# Shaping a nanobody against a Vibrio YbaK-domain protein

The target is a YbaK/aminoacyl-tRNA synthetase-associated domain-containing protein from Vibrio, possibly just one domain of it.

Target sequence: MKTNPIIQTRITQYLSEQQVPFHLLPHKTPAISIEDAARQRGISPSMMVKCILLKDMGGCYVLACVSGNDQTDPRKVRAVLSSRRITCASAQEVESVTGYSIGCVAPILLNTTIPIIFDKKIISLEHVTISSGSNMAGVELNLDDLLKLASPTISEISRQNPTQN

The binder is a nanobody, starting from this sequence: QVQLVESGGGLVQAGGTLKLSCAASGSIVSFPWMAWYRQAPGKQRELVASIWSEDDIDYADSVKGRFTISKDNAENTLYLRMNSLKPEDTAVYYCKAIESLIGSVDFYWGQGTQVTVSS

A model of the two together, with the target as the first chain:
């Protein structure tokens, strides 16, 4: 009864226009960590696709996406791009290049056409969540639909945990 | 035109064994990633096992130690050997493959094969 009936963002509107099924996952507060976001969404962090905007020495951008359980490995991203050095883009660059704020980047509806890389561990998921573009909600959708919309390159770009069982 | 065709399903008593196969036709390329999924009545489809290489395999916790995924690149065929089957393994089992990792990701699903485990 007390809930906001509909949260609409450009992402939810786009998914509706493309006839892509999705579920909105509202937050009560802006998330402070991947674990907090997963808790507020009621999901495992493994289902979250987190994106970081990187740039190479030549000023070219790439969006690197890994599972919420993992961290992006810049050395592996360099290998995919055959680049000598990459760094994180600034907050201003994130907003201008992607159209999203830091912490709210989704791998679709980017302001600029740039390469998108999904970590190989994402591929086995059936459903995933991405940012809604708002810090107050995530969006759950089928991975297959996200792959069609984002058209990513798939490669190993996450850090390996040397003590994982 | 790529088609994935599963076979090897059927009815089996609890504790029994089945071997599923997924043969790819209409493609001359090998698939860098293949997987088995399953969907029980009234449940969401879930990953059972996936394989990038013999050294890069993942299993769902519910099947670890009982199921073995393997891939025969020469025959372009994916397998799932299922031992110690339980009634909760009853589901339609689907094969999935990804053909391209660059740019537009091309993926394919099979039509599924029924596995029924009686108590």
């Amino acid at each position: 009864m007390k809930t906001n009936p509909i949260i609409q963002t450009r992402i939810t509107q786009y998914l509706s226009e493309q006839q892509v099924p999705f579920h909105l996952l509202p937050h009560k507060t802006p998330a402070i960590s991947i674990e907090d976001a997963a808790r507020q969404r009621g999901i495992s962090p493994s289902m979250m696709v987190k994106c970081i905007l990187l740039k190479d020495m030549g000023g070219c951008y790439v969006l690197a996406c890994v599972s919420g359980n993992d961290q992006t490995d810049p050395r592996k991203v360099r290998a995919v791009l055959s680049s000598r050095r990459i760094t994180c883009a600034s907050a201003q660059e994130v907003e201008s290049v992607t159209g999203y704020s830091i912490g709210c980047v989704a791998p679709i509806l980017l302001n600029t056409t740039i390469p998108i890389i999904f970590d190989k561990k994402i591929i086995s998921l059936e459903h995933v969540t991405i940012s809604s573009g708002s810090n107050m909600a995530g969006v759950e959708l089928n991975l297959d639909d996200l792959l069609k919309l984002a058209s990513p390159t798939i490669s190993e770009i996450s850090r390996q945990n040397p003590t994982q069982n | 035109q790529v088609q994935l065709v599963e076979s090897g399903g059927g009815l089996v008593q609890a504790g029994g064994t089945l071997k599923l196969s997924c043969a790819a036709s209409g493609s001359i390329v090998s698939f860098p990633w293949m997987a088995w999924y399953r969907q029980a009545p009234g449940k969401q489809r879930e990953l059972v096992a996936s394989i990038w290489s013999e050294d890069d395999i993942d299993y769902a916790d519910s099947v670890k130690g009982r199921f073995t995924i393997s891939k025969d690149n020469a025959e372009n065929t994916l397998y799932l050997r299922m031992n110690s089957l339980k009634p909760e393994d009853t589901a339609v089992y689907y094969c999935k493959a990804i053909e391209s990792l660059i740019g537009s990701v091309d993926f394919y699903w099979g039509q599924g094969t029924q596995v029924t485990v009686s108590s």

The site takes in the target's helical residues K120, I123, S124, L143, D144, L147 and K148, strand residue I154, and loop residues E126, S151, P152 and E156. Numbering runs sequentially along each chain, without an antibody scheme. Here, residues numbered 120 or higher are the target's, and lower numbers are the nanobody's.

At the start, CDR1 and CDR2 face K120, I123 and S124, while CDR3 reaches across D144 to I154. In the framework, Y37 hydrogen-bonds to the S124 backbone, R45 forms a salt bridge with E126, and W109 hydrogen-bonds to D144.

All structures and binding effects here are computed, not measured. Each mutant is made from the running best and compared with it.

## CDR3 along the D144 helix

How is D55G/E99S/F107P expected to bind relative to the starting design?

Prediction: Likely improved. In CDR3, F107 lies against D144, L147 and K148. The smaller proline keeps D144 and K148, while nearby V105 picks up L147 and S151. In CDR2, E54 gains a salt bridge with K120, although L47, I98 and L101 lose contacts. Positions 55 and 99 have no lasting hold on the target before or after. The loops may settle into a better fit, but no single substitution can be credited. This mutant becomes the running best.

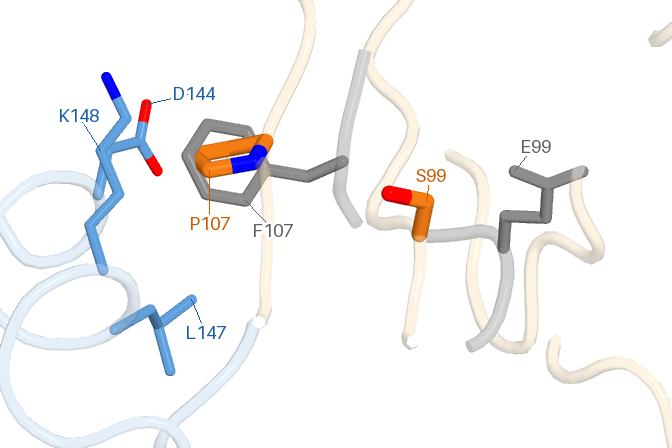
F107P and E99S with target D144, L147 and K148, showing old side chains in gray, new ones in orange and target residues in blue. The close-ups each come from a single predicted structure, whose polar contacts are dashed; the text follows the consensus of the predictions, so the two can differ.

Is W33F/V105L a stronger or a weaker binder?

Prediction: Weaker. In CDR1, phenylalanine keeps W33's contact with I123 but loses S124. The longer leucine at 105 stays on P152 and reaches I154, giving up L147 and S151. Valine may simply fit that spot better, though either substitution could be responsible.

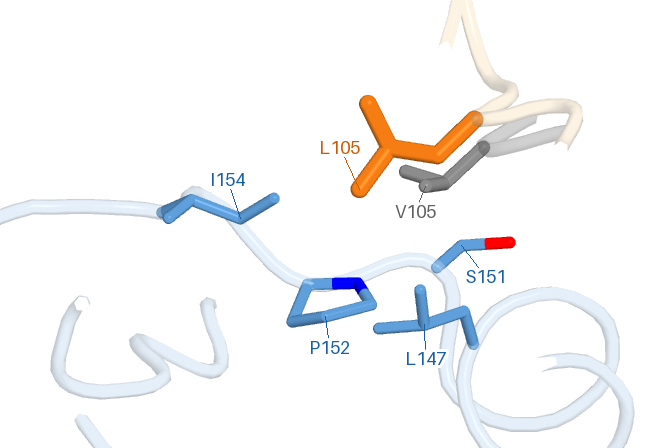
V105L with target L147, S151, P152 and I154.

## CDR1 and CDR2 around I123

Is the interaction likely to be reinforced by W52D/D106Q?

Prediction: No, likely badly undermined. W52 in CDR2 spreads its ring over K120, I123 and I154. Aspartate trades all that for a salt bridge with K120, probably a poor return for uncovering a hydrophobic patch. Position 106 only grazes K148 either way.

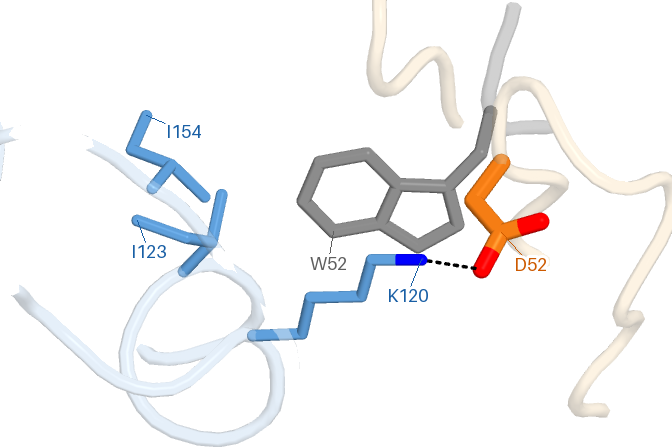
W52D with target K120, I123 and I154.

Is W33Y/S53D/L101T beneficial, detrimental or neutral?

Prediction: Neutral. Tyrosine keeps a ring against I123 and lets go of S124, which suggests that the S124 contact is dispensable. Positions 53 in CDR2 and 101 in CDR3 make no consistent contact in either form. The running best is unchanged.

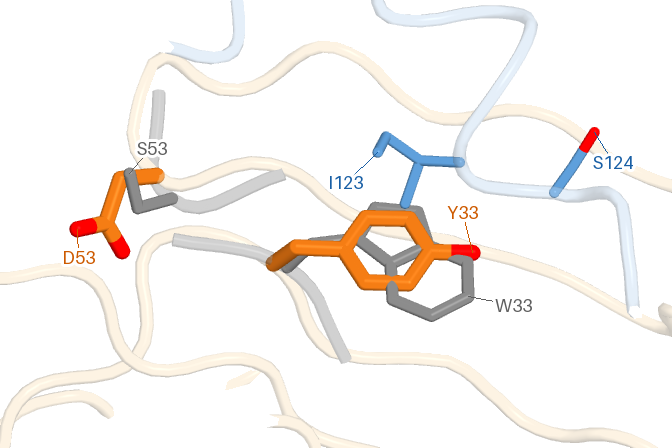
W33Y and S53D with target I123 and S124.

Does W52Y/G103D make a stronger binder than the running best, or a weaker one?

Prediction: A much weaker one. The mutant cannot be placed reliably on the target, so its contacts are unknown. Tyrosine offers less surface than W52 for covering I123 and I154, and aspartate adds bulk and charge where CDR3's G103 skims S151. Either could hurt.

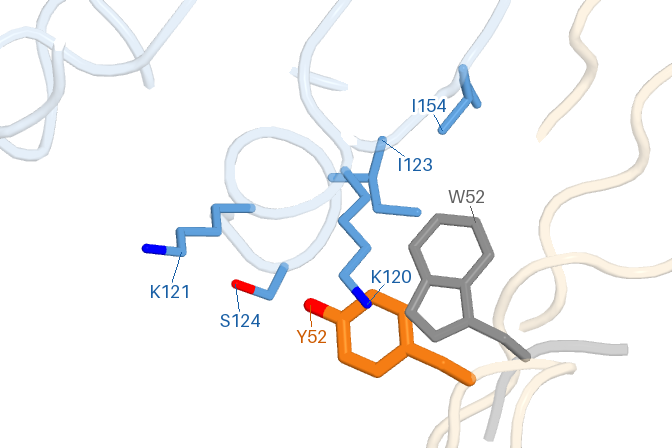
W52Y with target K120, I123, S124 and I154.

Is P32V/W33Y a better binder, a worse one or equivalent?

Prediction: A better binder. Y33 again rests on I123 without S124, and neither proline nor valine at 32 holds the target, so the contacts do not explain the gain. Since W33Y also appears in a neutral mutant, removing the proline may help CDR1 settle, but P32V is never tested alone. Both substitutions join the running best.

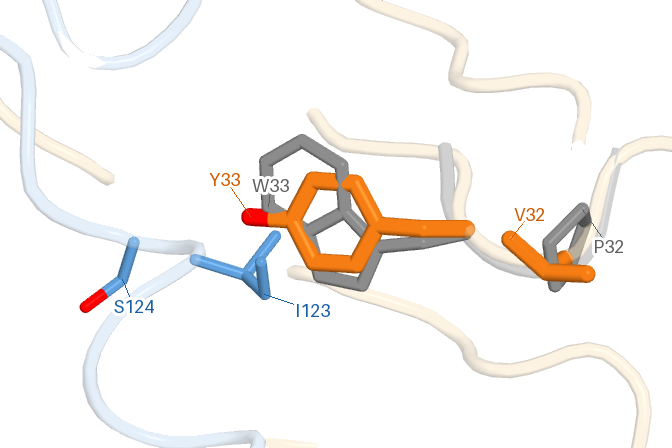
W33Y and P32V with target I123 and S124.

## The CDR3 loop and the K120 contacts

How is S104G/P107K expected to compare with the running best?

Prediction: Likely severely impaired, with no dependable binding arrangement. S104 only brushes S151, whereas P107 sits against D144 and K148. Lysine there would bring a positive charge near K148, and both substitutions could loosen CDR3.

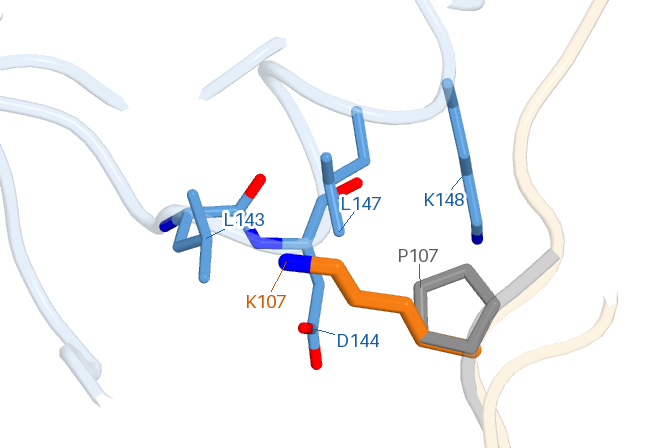
P107K laid onto the earlier design's pose, with target D144, L147 and K148.

Does E54F/D56Q bind more strongly or more weakly?

Prediction: Far more weakly. E54 and D56 in CDR2 each pair with K120, and neither replacement carries a charge. No trustworthy complex emerges. D56 does lie close to the like-charged E156, but any relief of that repulsion seems outweighed by losing the attraction to K120.

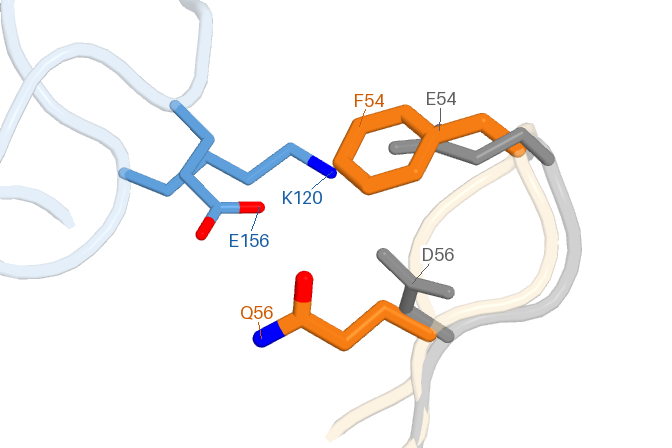
D56Q and E54F laid onto the earlier design's pose, with target K120 and E156.

Is G103Y/S104T/P107H likely to reinforce the interaction?

Prediction: No, it likely undermines it greatly. In the running best, the G103 backbone hydrogen-bonds to S151, S104 grazes that residue, and P107 meets D144 and K148. The mutant's placement is uncertain. Replacing both glycine and proline with aromatic residues may distort the loop shape that supports these contacts.

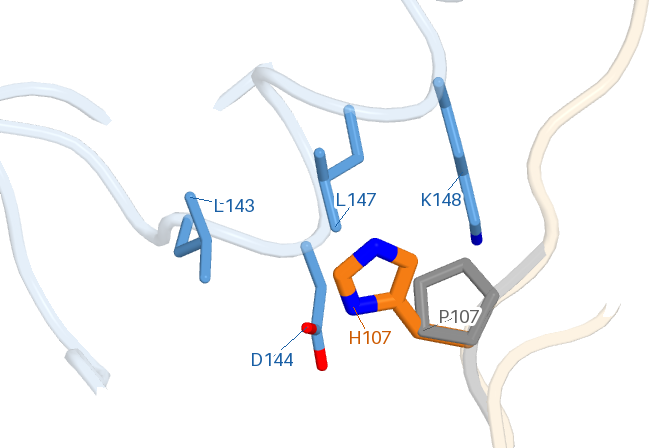
P107H laid onto the earlier design's pose, with target D144, L147 and K148.

Which label suits Y33N/V105I: beneficial, detrimental or neutral?

Prediction: Strongly detrimental. The small, polar asparagine loses Y33's contact with I123. Isoleucine keeps L147 and S151 and adds P152, yet the hydrogen bonds from Y37 to the S124 backbone and from G103 to S151 disappear. Extra contact at one position apparently cannot offset a poorer fit elsewhere.

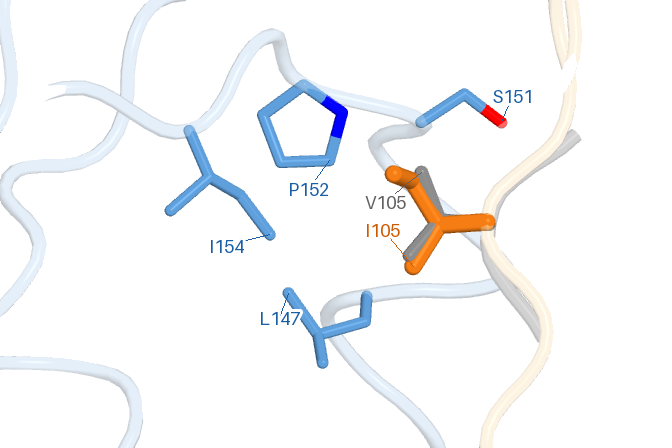
V105I with target L147, S151, P152 and I154.

Is L101T/S104R stronger or weaker than the running best?

Prediction: Stronger. Position 101 stays free of lasting contact, and arginine at 104 brushes S151 just as serine does, so the contacts offer no explanation. Both substitutions make the edge of CDR3 more polar, which may suit exposed positions. L101T also appears in a neutral mutant, hinting at S104R without isolating it. This pair is carried forward.

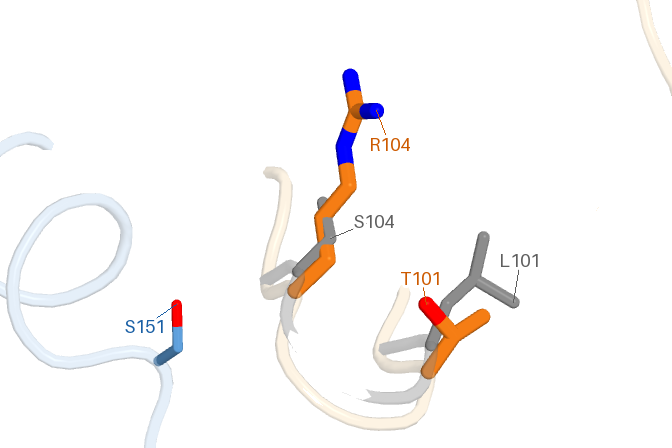
S104R and L101T with target S151.

## Across the hydrophobic patch and its charged rim

Is W52Y/E54W/P107R better, worse or equivalent as a binder?

Prediction: Much worse, despite many new contacts. Y52 stays against K120 and hydrogen-bonds to its backbone, but leaves I123 and I154. W54 lies on K120, I154 and S155, with no salt bridge. R107 adds L147 and a hydrogen bond to the D144 backbone. Elsewhere, V32 reaches I154 and S100 bonds to the P152 backbone, while G103 loses its bond to S151. The gains seem not to replace the tryptophan's coverage and the charge pairing.

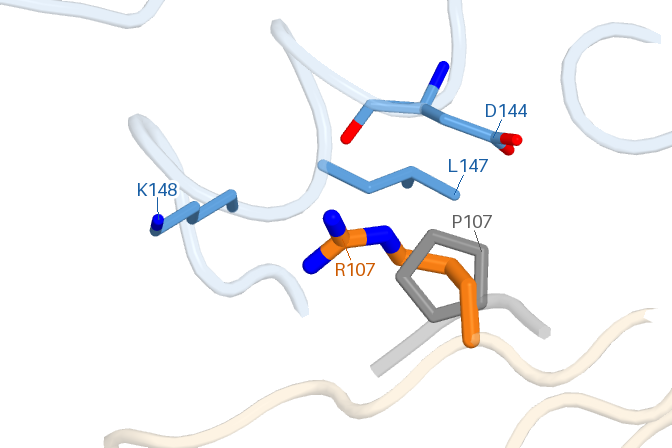
P107R with target D144, L147 and K148.

What is the expected outcome of E54Q/I98S?

Prediction: Binding is likely much impaired, and no clear docking position is found. Glutamine keeps E54's shape but drops the charge that pairs with K120. I98 in CDR3 only skims I123, L147 and I154, yet serine could leave a gap beside these hydrophobic residues. The two effects cannot be separated.

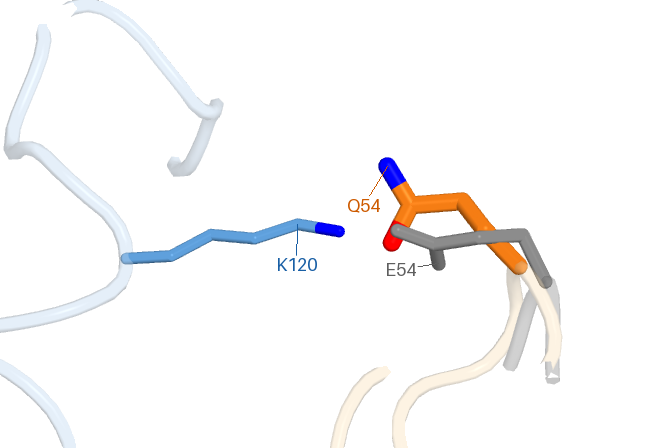
E54Q laid onto the earlier design's pose, with target K120.

Is Y33L/W52Y stronger or weaker?

Prediction: Weaker. Leucine still meets I123, as V32 and I98 now do too. Y52 keeps K120 and I123 and hydrogen-bonds to S124, but loses I154, while E54 comes close to the like-charged E156. Smaller side chains may cover the patch less well even when their neighbours move in.

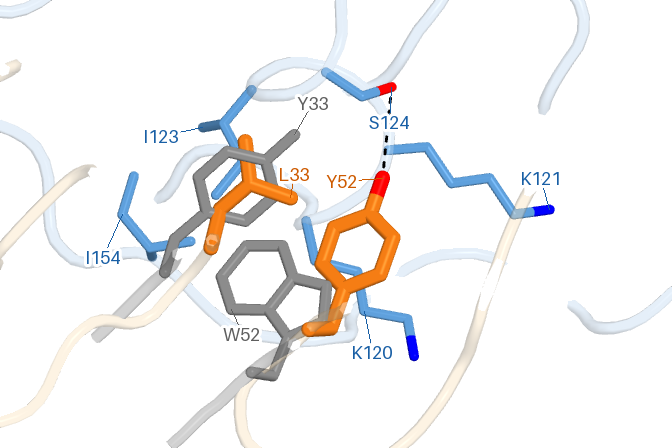
W52Y and Y33L with target K120, I123, S124 and I154.

Would Y33F/K96N/V105R reinforce the interaction?

Prediction: No, it is likely heavily undermined, and the mutant has no convincing placement. Asparagine cannot keep the salt bridge from CDR3's K96 to D144, and arginine puts a long, charged chain where V105 nestles against L147, S151 and P152. Both look more disruptive than removing the hydroxyl of Y33, beside I123.

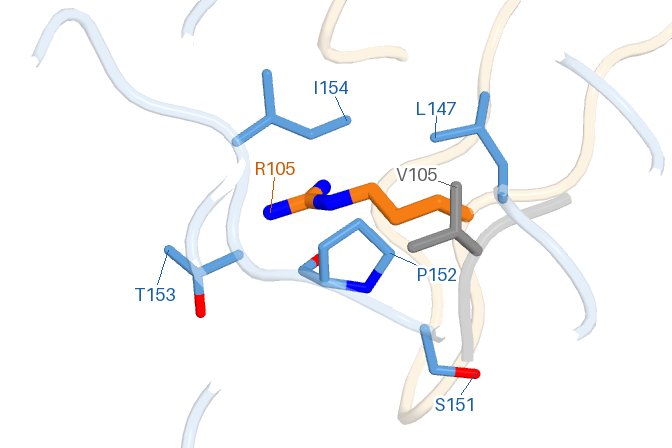
V105R laid onto the earlier design's pose, with target L147, S151 and P152.

Does Y33D/P107R count as beneficial, detrimental or neutral?

Prediction: Highly detrimental, with the complex too uncertain to yield contacts. Aspartate would set a charge against the hydrophobic I123, where Y33 rests. Arginine would replace the compact proline at D144 and K148, possibly crowding that helix or repelling its lysine.

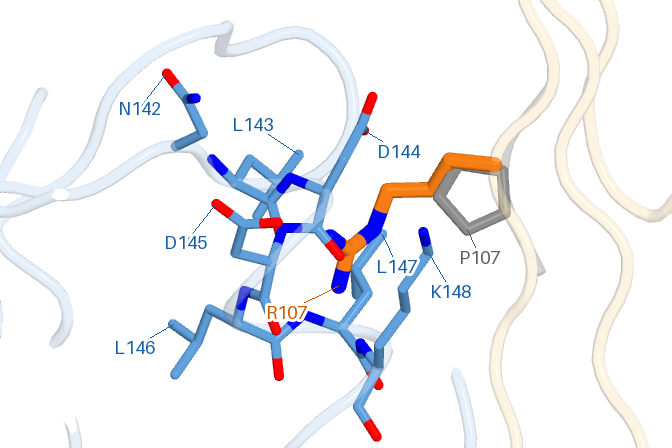
P107R laid onto the earlier design's pose, with target D144, L147 and K148.

Which describes Y33Q/D56N, a stronger binder or a weaker one?

Prediction: A weaker one. Glutamine only grazes I123, where tyrosine sits firmly. Asparagine ends D56's repulsion with E156, but reduces its salt bridge with K120 to a faint contact. Both the ring and the charge plausibly matter.

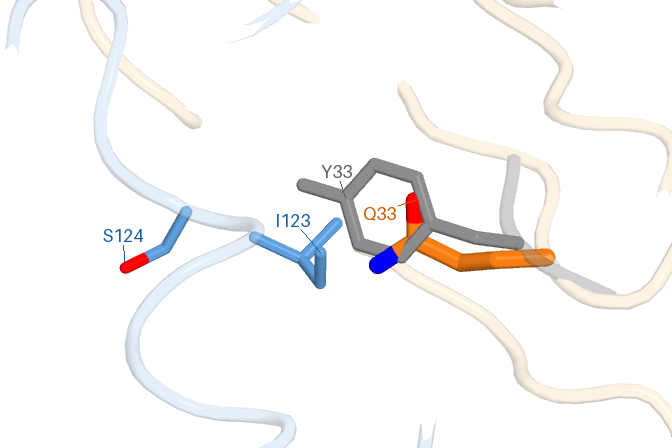
Y33Q with target I123 and S124.

Is E54K/I98M/P107A a better, worse or equivalent binder?

Prediction: A far worse binder. Methionine at 98 presses more firmly on I123 and L147 than isoleucine does, and alanine at 107 keeps D144 but loses K148. Lysine at 54 reverses the charge that pairs with K120 and has no lasting contact. That reversal is a likely cause, in keeping with the other mutants that remove E54.

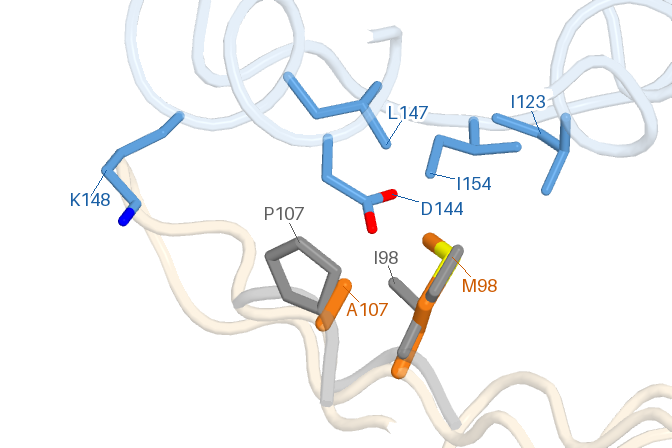
I98M and P107A with target I123, D144, L147, K148 and I154.

## The whole interface

The best design overall is P32V/W33Y/D55G/E99S/L101T/S104R/F107P. It is predicted to bind far better than the start, with a confidently modelled interface.

Final sequence: QVQLVESGGGLVQAGGTLKLSCAASGSIVSFVYMAWYRQAPGKQRELVASIWSEGDIDYADSVKGRFTISKDNAENTLYLRMNSLKPEDTAVYYCKAISSTIGRVDPYWGQGTQVTVSS

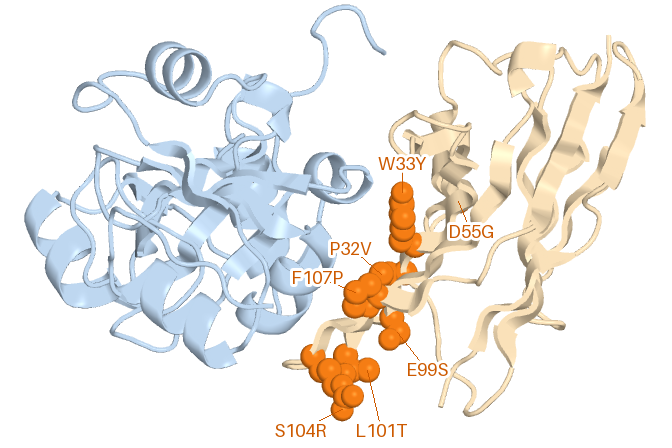
The final complex, with the target in pale blue, the nanobody in pale orange and side chains that differ from the start as orange spheres.

Every mutant combines substitutions, so preferences at single positions are inferences. The predictions favor broad aromatic cover for the target's hydrophobic patch: tryptophan at 52 across K120, I123 and I154, and tyrosine or tryptophan at 33 against I123. Around it they favor matched charges, with E54 and D56 facing K120, K96 facing D144 and R45 facing E126. The framework hydrogen bonds from Y37 and W109 remain in the final design, though neither residue is varied.

In CDR3 they favor compact residues: glycine at 103 with its backbone bonded to S151, valine at 105 against L147, S151 and P152, and proline at 107 against D144 and K148. Positions with little direct contact, such as 32, 55, 99, 101 and 104, leave room for change.

The predictions argue against shrinking W52, putting nonaromatic side chains at 33, removing the acids beside K120, or placing bulky or charged residues at 103, 105 and 107. New contacts bring no predicted gain when they come at the cost of these features.